Nanobody mutations at the interface with a Coprobacillus cateniformis heme-binding protein

The target was a heme-binding protein from Coprobacillus cateniformis, possibly a single domain of it. Its site was a largely hydrophobic surface of strands and adjoining helices.

Target sequence: MDYIQSHQLKSVGVRIVYKGLVIFQYLMDGKSEDIWLKRKERTVIESGHSSYYTFLHQDQYSTWIDNDNYTLGGGGFPITENQQVVGAICISGLKHDEDHQLIVEILRKLLKEDHL

Starting nanobody sequence: EVQLVESGGGLVQPGGSLRLSCAASGSGSNPILEAWYRQAPGKGRELVAGIFALGIIIYADSVKGRFTISRDNAKNTLYLQMNSLRPEDTAVYYCAFLLHNPHGDTVTLYWGQGTLVTVSS

The two are predicted to dock like this:
């Protein structure tokens, strides 16, 4: 709980994409874009997995290492319909494992607090 | 299954107010994102206002100060209070909820059917 709240400072950007449409974007002061959010989005959409998964399985994504269009690191999470990835939730601004953990803690919090 | 039902749209004169409601049923979890979008004829769908998990609220610049998004957790209902309405606010308004699937690492976006708001000068 405190970890998630302490990491929601101004340094965090959020981007949510659904079937090619940016449905939500929250950017740092003065920015009109965040290339790391776009790289995480592409990594999730093209891998079909979280961007943290691609970090853990780098040998399967070797052509994406050092490629400016991707990022093999946490902070991207898939949105699915009918077992197909159709979008992504992307968080940027922290270390890559912390970006991933923030998404996971948000998901875990929502499940644990449901209807209690 | 999750269903979203919008209401509150209609015809209103410029300067008037409307309150949109989005009643959610069938959800087992709190939304990651709950938001209002609108789509005018011949244009793309745009975010109007949204609540991202843990209380981050965003408004489109064109509605800031005139529209207020809110949630009634007891009724599982999302609201959009629209004041000082203008002809350019004319659109079909959609609510959307991004919800975590019960089976782990995936989420699903649910859309309502839309409600028409017409601001006629």
């Amino acid at each position: 709980m405190d970890y998630i709240q302490s990491h929601q400072l101004k340094s965090v950007g959020v981007r949510i994409v659904y079937k090619g449409l940016v449905i939500f974007q929250y950017l740092m002061d003065g920015k009109s874009e965040d290339i790391w959010l776009k790289r995480k989005e592409r990594t999730v959409i093209e891998s079909g997995h979280s961007s943290y998964y691609t970090f853990l399985h780098q040998d399967q994504y070797s052509t994406w290492i050092d490629n400016d269009n991707y990022t093999l690191g946490g902070g991207g999470f898939p949105i699915t319909e009918n077992q197909q990835v159709v979008g992504a939730i992307c968080i940027s601004g922290l270390k890559h494992d912390e970006d991933h953990q923030l998404i996971v803690e948000i998901l875990r919090k929502l499940l644990k607090e449901d209807h209690l | 299954e999750v269903q979203l039902v919008e209401s509150g749209g209609g015809l209103v004169q410029p300067g008037g107010s409307l309150r949109l409601s989005c009643a959610a049923s069938g959800s087992g979890s709190n939304p990651i994102l709950e938001a209002w979008y609108r789509q005018a004829p011949g244009k793309g769908r745009e975010l109007v206002a949204g609540i991202f998990a843990l209380g981050i609220i965003i408004y489109a610049d064109s509605v800031k100060g005139r529209f207020t998004i809110s949630r009634d957790n007891a009724k599982n209902t999302l609201y959009l209070q629209m004041n000082s309405l203008r002809p350019e606010d004319t659109a079909v308004y959609y609510c959307a909820f991004l919800l975590h699937n019960p089976h782990g690492d995936t989420v699903t976006l649910y859309w309502g059917q839309g409600t028409l708001v017409t601001v006629s000068s």

All structures and binding changes were computed, and none was measured in the laboratory. Numbering runs sequentially along each chain rather than following an antibody scheme. Residues belong to the nanobody unless marked as the target's. Each trial modified the working design, the best so far, and mutations were carried forward only where stated.

Trial 1. A53T+V107L+T108I changed CDR2 and CDR3. V107 had packed against target I79 and I89 and hydrogen-bonded backbone to backbone with target T80; A53 grazed target I106, and T108 target T80 and E81. Applied to the starting design, the set was predicted to favor binding and was carried forward. In a shifted pose, L107 also reached target F77 and paired with the backbone of target P78, while T53 and I108 made little contact. The longer leucine may have filled this hydrophobic patch better, although it was not tested alone.

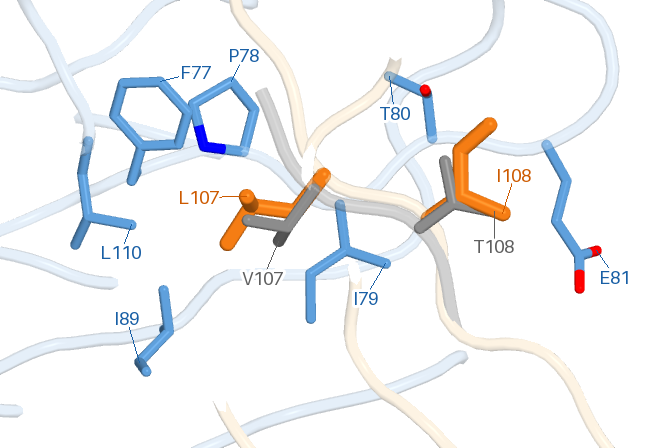
V107L+T108I near target F77, P78, I79, T80 and I89, with old side chains gray, new ones orange and target residues blue. The close-ups each come from a single predicted structure, whose polar contacts are dashed; the text counts only contacts that most of the models share.

Trial 2. F52Y+G104K replaced a CDR2 ring lying against target V14 and I89 and a CDR3 glycine with no steady contact. Were the pair adopted, the target would be held far more weakly, according to the prediction. No reliable pose emerged. A hydroxyl may have been costly among nonpolar side chains, or the loop may have needed glycine's flexibility.

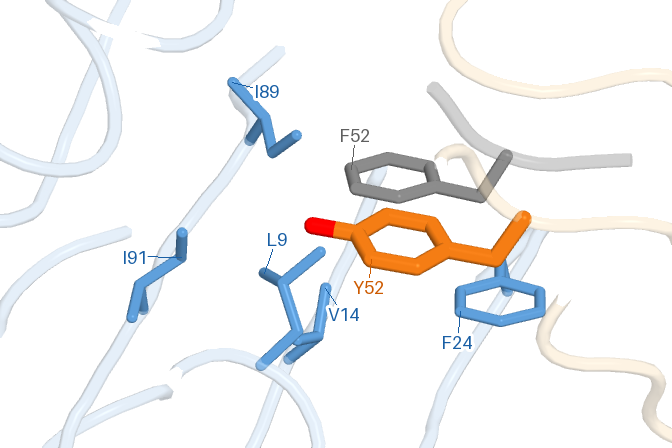
F52Y near target V14, F24 and I89.

Trial 3. I32F+L98M altered I32 in CDR1, which touched target L110, and L98 in CDR3, which touched target I79 and I89. Following these mutations, the complex was computed to be much less stable, and the nanobody could not be placed with confidence. Both replacements were hydrophobic, suggesting that shape mattered at one or both positions.

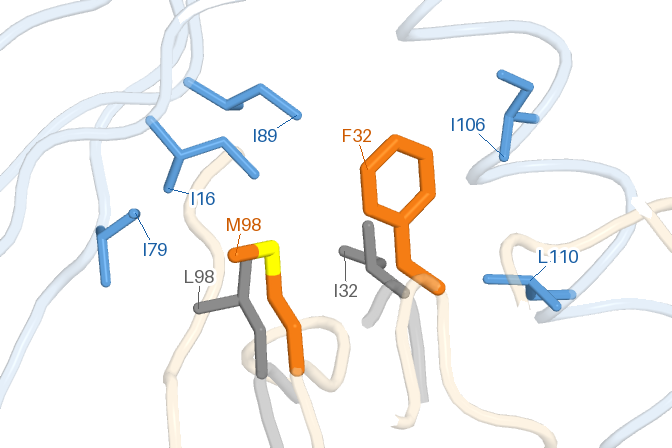
I32F+L98M near target I79, I89 and L110.

Trial 4. P102F+D105P involved the CDR3 tip, where P102 had no lasting contact and D105 only brushed target F77 and P78. Applied to the working design, the pair was predicted to disfavor binding. F102 reached target L111 and H115 and P105 stayed peripheral, but the pose moved and L54 left target I106. Relocating a proline may have distorted the loop.

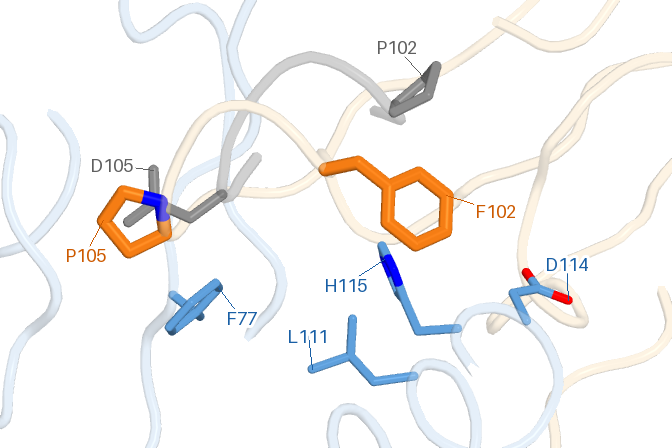
P102F+D105P near target F77, L111 and H115.

Trial 5. L33F+G55R changed L33 in CDR1, which rested on target F24, and G55 in CDR2, which had no steady partner. With the pair adopted, the target was expected to be held more tightly, and both were carried forward. F33 spanned target I16 and F24, while R55 skimmed target D2 and S6. As the pose adjusted, I32, L98 and L109 gained packing on target I106, I16 and I23, respectively. The larger ring plausibly covered the hydrophobic strands better, though a contribution from R55 could not be excluded.

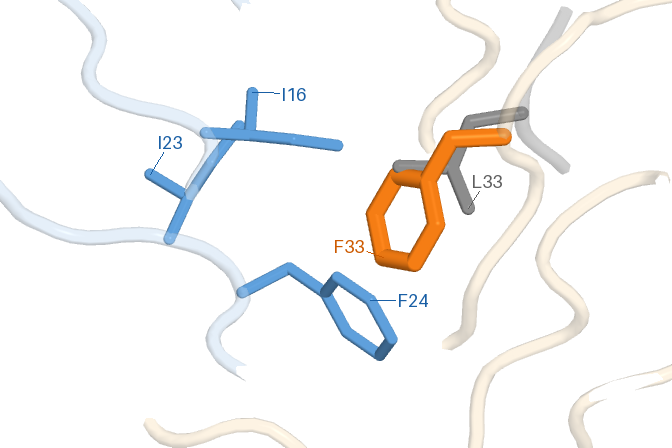
L33F near target I16, I23 and F24.

Trial 6. T106P+L107T+I108P rewrote the CDR3 segment running along target P78 to T80. T106 had hydrogen-bonded to target T80, L107 supplied backbone pairing and hydrophobic packing, and I108 made marginal contact. Following the change, the modelled complex was far less stable and had no dependable pose. Proline lacks a backbone NH and restricts the chain, which probably disturbed the pairing; threonine also offered less nonpolar surface than leucine.

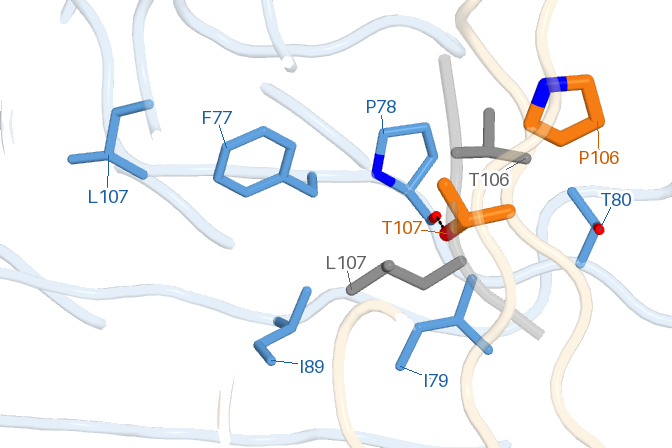
T106P+L107T near target F77, P78, I79 and T80.

Trial 7. L98R+I108V replaced L98, then against target I16 and I79, and I108, which grazed target I79 and T80. Applied to the working design, the pair was predicted to disfavor binding strongly. No convincing arrangement was found. Burying arginine's charge in a hydrophobic patch seemed a likelier cause than trimming a peripheral isoleucine.

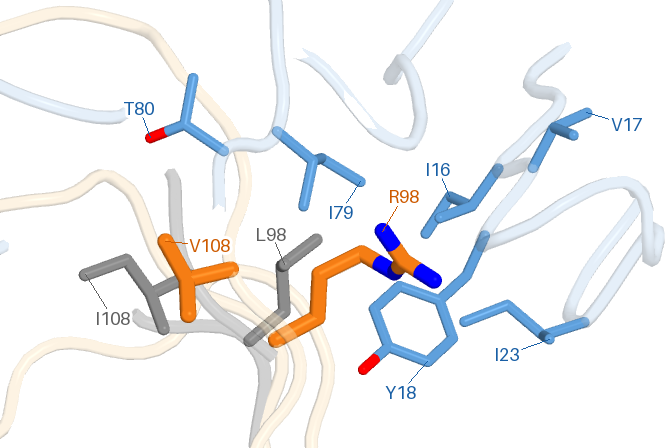
L98R+I108V laid onto the earlier design's pose, near target I16, I79 and T80.

Trial 8. F52V+I58K changed two CDR2 residues: F52 had packed on target V14, F24 and I89, and I58 on target F24 and Y26. With both adopted, the predicted hold on the target was tighter, and they were carried forward. V52 and K58 each kept target F24, and K58 hydrogen-bonded to the backbone of target Q25. S29 gained a hydrogen bond to the backbone of target L110, although L98 lost target I16. Valine may have relieved crowding, and lysine can pack with its stem while its tip bonds; their effects were not separated.

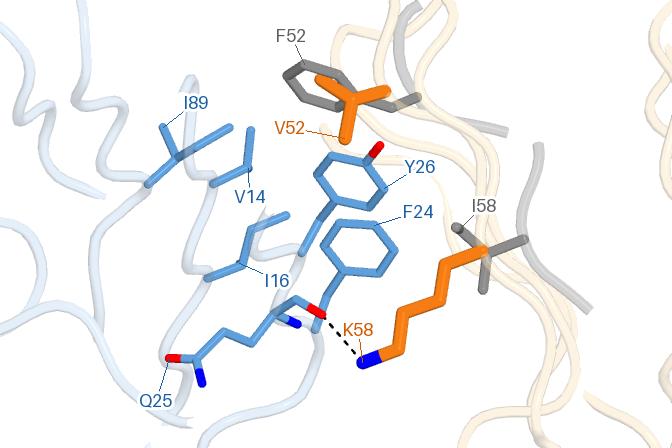
F52V+I58K near target V14, F24, Q25 and Y26.

Trial 9. L54E+T106L removed a CDR2 leucine touching target L102 and I106 and a threonine that packed on target P78 and T80 and hydrogen-bonded to the latter. Following the exchange, the complex was computed to be about equally stable. E54 only brushed target Q5, and L106 packed on target T80. In the shifted pose R55 reached target L102, perhaps offsetting the loss; neither original side chain appeared indispensable.

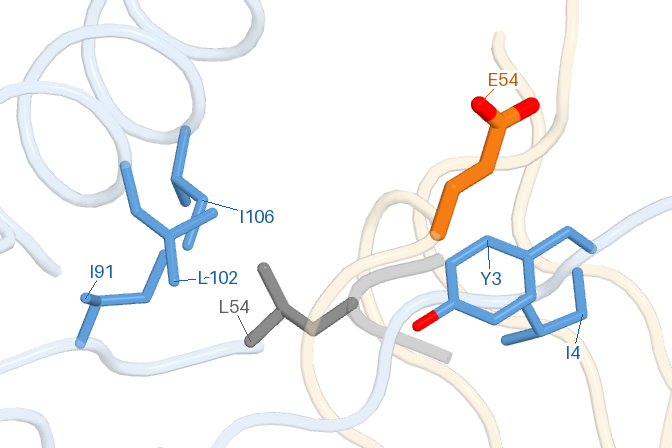
L54E near target I4, L102 and I106.

Trial 10. I32K+L107N replaced I32, which lay on target I106, L107 and L110, and L107, which lay on target F77, I79 and L107. Applied to the working design, the pair was predicted to disfavor binding. The pose shifted, with K32 forming a salt bridge to target D114 and a hydrogen bond to the backbone of target L110. N107 kept the backbone pairing but lost the packing. The new polar bonds apparently did not repay the lost hydrophobic contact.

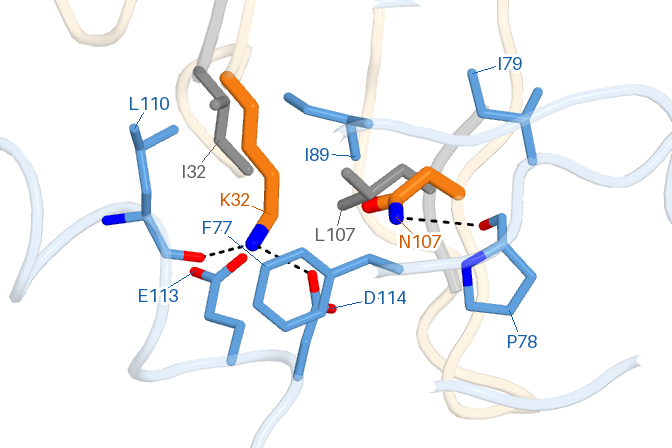
I32K+L107N near target F77, I79, L110 and D114.

Trial 11. L54E+L98S+I108H altered L54 (on target L102 and I106), L98 (on target I79 and I89) and the peripheral I108. Were these adopted, the target would be expected to be held more weakly. The nanobody moved, and H108 hydrogen-bonded to the backbone of target T80, but E54 and S98 scarcely touched the target. Since L54E had been tolerated in trial 9, the lost packing at 98 was the leading suspect.

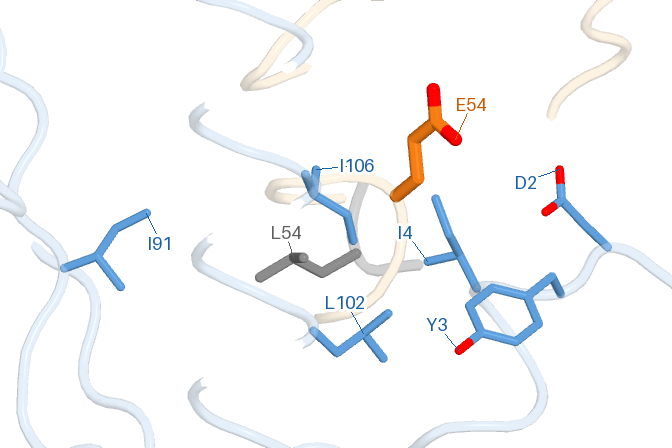
L54E near target Y3, I4, L102 and I106.

Trial 12. S27R+N30T+I56F changed S27, which had no steady contact, N30, which touched target L110, and I56, which touched target Y26. Following these mutations, predicted stability was essentially unchanged. R27 remained free, T30 kept target L110, and F56 added target V14. S29 lost its grip on target L110, possibly cancelling any gain.

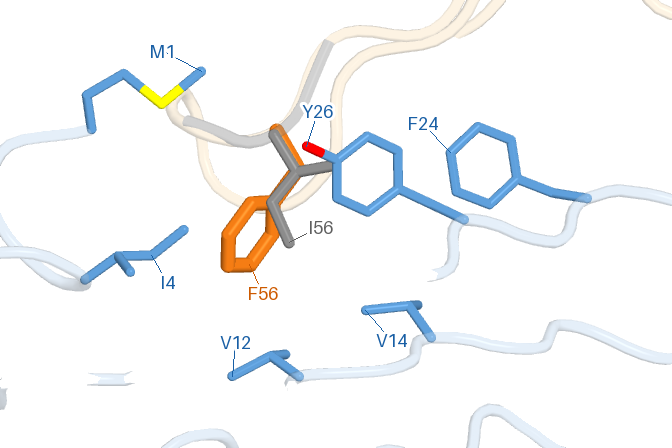
I56F near target V12, V14 and Y26.

Trial 13. L107K+L109V replaced the CDR3 leucines packed on target F77, I79 and L107 and on target Y18, respectively. Applied to the working design, the pair was predicted to disfavor binding strongly. In an altered pose, K107 retained the backbone pairing and target F77 and I79, while V109 touched target Y18 and I79. The contacts hardly explained so large a loss, though a charge in nonpolar surroundings may have contributed.

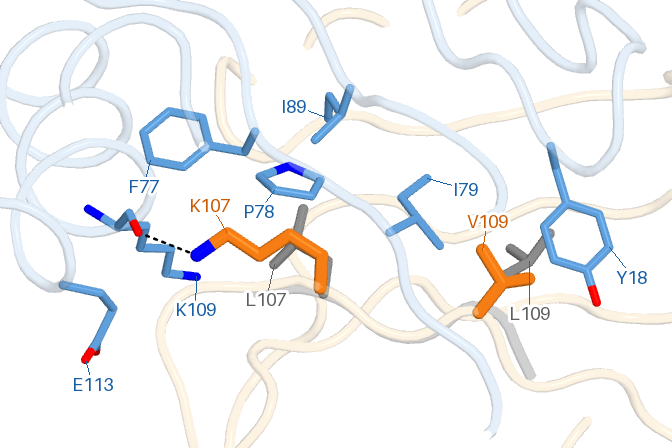
L107K+L109V near target Y18, F77 and I79.

Trial 14. S27R+G28D+S29T altered CDR1, where S27 was free, G28 grazed target D114, and S29 hydrogen-bonded to target D114 and the backbone of target L110. With the set adopted, the target was expected to be held about as tightly. R27 found no partner, and D28 and T29 merely brushed target D114. The serine's bonds probably counted for little, as is common where water competes.

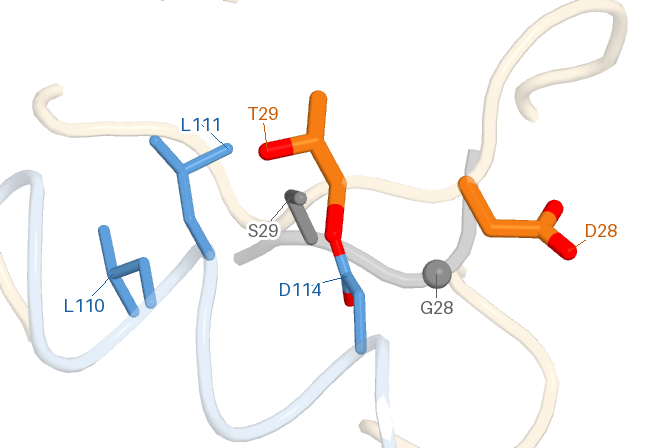
G28D+S29T near target L110, L111 and D114.

Trial 15. S27R+S29E+I56Y again changed the free S27, the S29 bonded to target L110 and D114, and the I56 on target Y26. Following the change, the modelled complex was similarly stable. Neither R27 nor E29 made lasting contact, while Y56 packed on target V12 and Y26. These positions appeared permissive, and a ring at 56 again brought no evident net benefit.

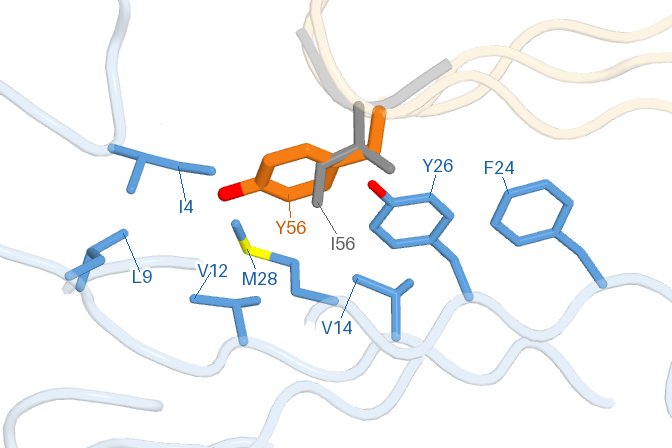
I56Y near target V12, V14 and Y26.

Trial 16. P31R+L54R+L107G replaced P31, which grazed target L110, L54, on target L102 and I106, and L107, on target F77, I79 and L107. Applied to the working design, the set was predicted to disfavor binding. The pose changed: R31 stayed marginal, and R54 packed on target L110 and formed a salt bridge with target E113. G107 preserved only the backbone pairing, which was presumably insufficient without side-chain packing.

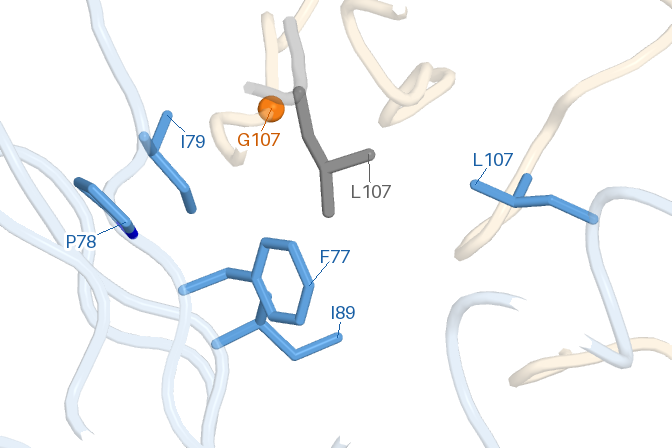
L107G near target F77, P78, I79 and L107.

Trial 17. I32L+L54F changed I32, on target I106, L107 and L110, and L54, on target L102 and I106. With both adopted, the predicted hold on the target was about the same. L32 traded target L110 for target I89, and F54 additionally reached target L9, V14 and I91. Leucine seemed an adequate substitute at 32, whereas wider contact at 54 brought no apparent reward.

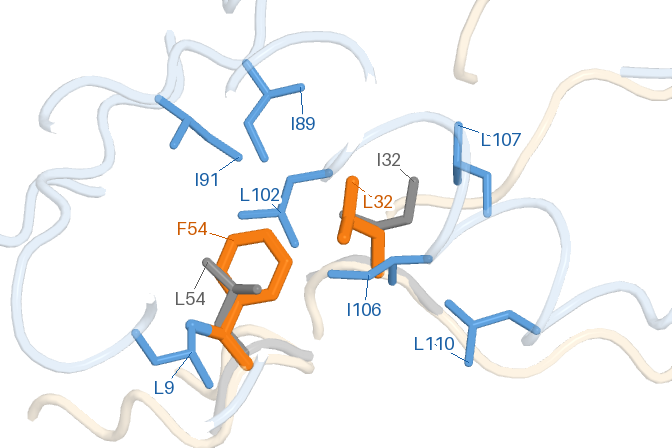
I32L+L54F near target L9, I89, I91, L102 and I106.

Trial 18. L98K+L109Y replaced L98, against target I79 and I89, and L109, against target Y18. Following these mutations, the complex was computed to be much less stable, with no trustworthy pose. As with arginine, a buried charge at 98 was a likely cause, although the bulkier Y109 may also have interfered.

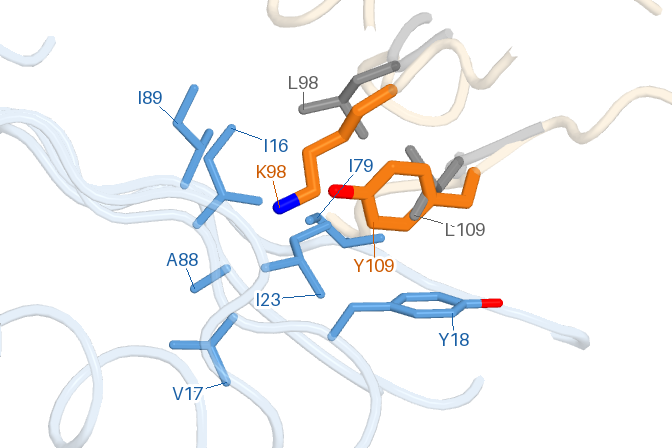
L98K+L109Y laid onto the earlier design's pose, near target Y18, I79 and I89.

Trial 19. G50Y+T106V+L107W altered G50, which grazed target F24, T106, which hydrogen-bonded to target T80, and L107, on target F77, I79 and L107. Applied to the working design, the set was predicted to disfavor binding strongly. Y50 packed on target F24 and V106 on target P78. W107 kept the backbone pairing but left target I79, reaching target I89, H100 and I103. The pose shifted and F33 lost target I16, suggesting that one or both large rings caused crowding.

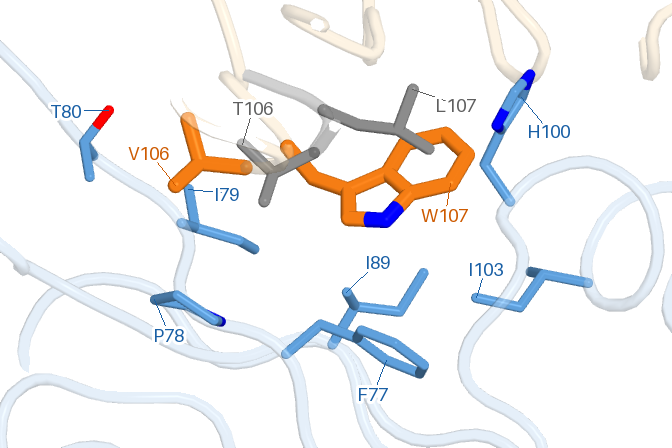
T106V+L107W near target F77, I79, I89, H100 and I103, with the old binder laid onto the new pose.

The best design was that of trial 8, carrying L33F+F52V+A53T+G55R+I58K+V107L+T108I. It was predicted to bind far better than the start, with a confidently modelled interface.

Final nanobody sequence: EVQLVESGGGLVQPGGSLRLSCAASGSGSNPIFEAWYRQAPGKGRELVAGIVTLRIIKYADSVKGRFTISRDNAKNTLYLQMNSLRPEDTAVYYCAFLLHNPHGDTLILYWGQGTLVTVSS

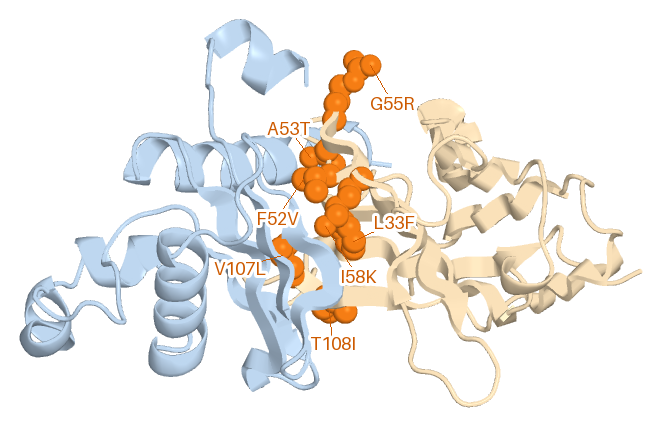
The whole final complex, with the target pale blue, the nanobody pale orange and side chains differing from the start as orange spheres.

The predictions favored well-fitted hydrophobic side chains, although mutations were always combined and individual roles remain inferences. CDR3 fared best with leucine at 107, against target F77 and I79, and with its backbone paired to target P78 and T80. Leucine was also preferred at 98, against target I79 and I89, where every replacement accompanied a predicted loss. Position 32 suited isoleucine or leucine against the helix bearing target I106 and L107. Around target F24, the favored set was phenylalanine at 33, valine at 52 and lysine at 58, supported by framework Y37 on target I23 and L47 on target F24.

Positions 27 to 30, 54 and 56 appeared more tolerant, and extra contacts there gave no predicted gain. The predictions argued against charged, polar or very small residues at 98 and 107, prolines in the pairing segment of CDR3, large rings at 32, 50 or 107, tyrosine at 52, and trading core hydrophobic packing for salt bridges at the rim.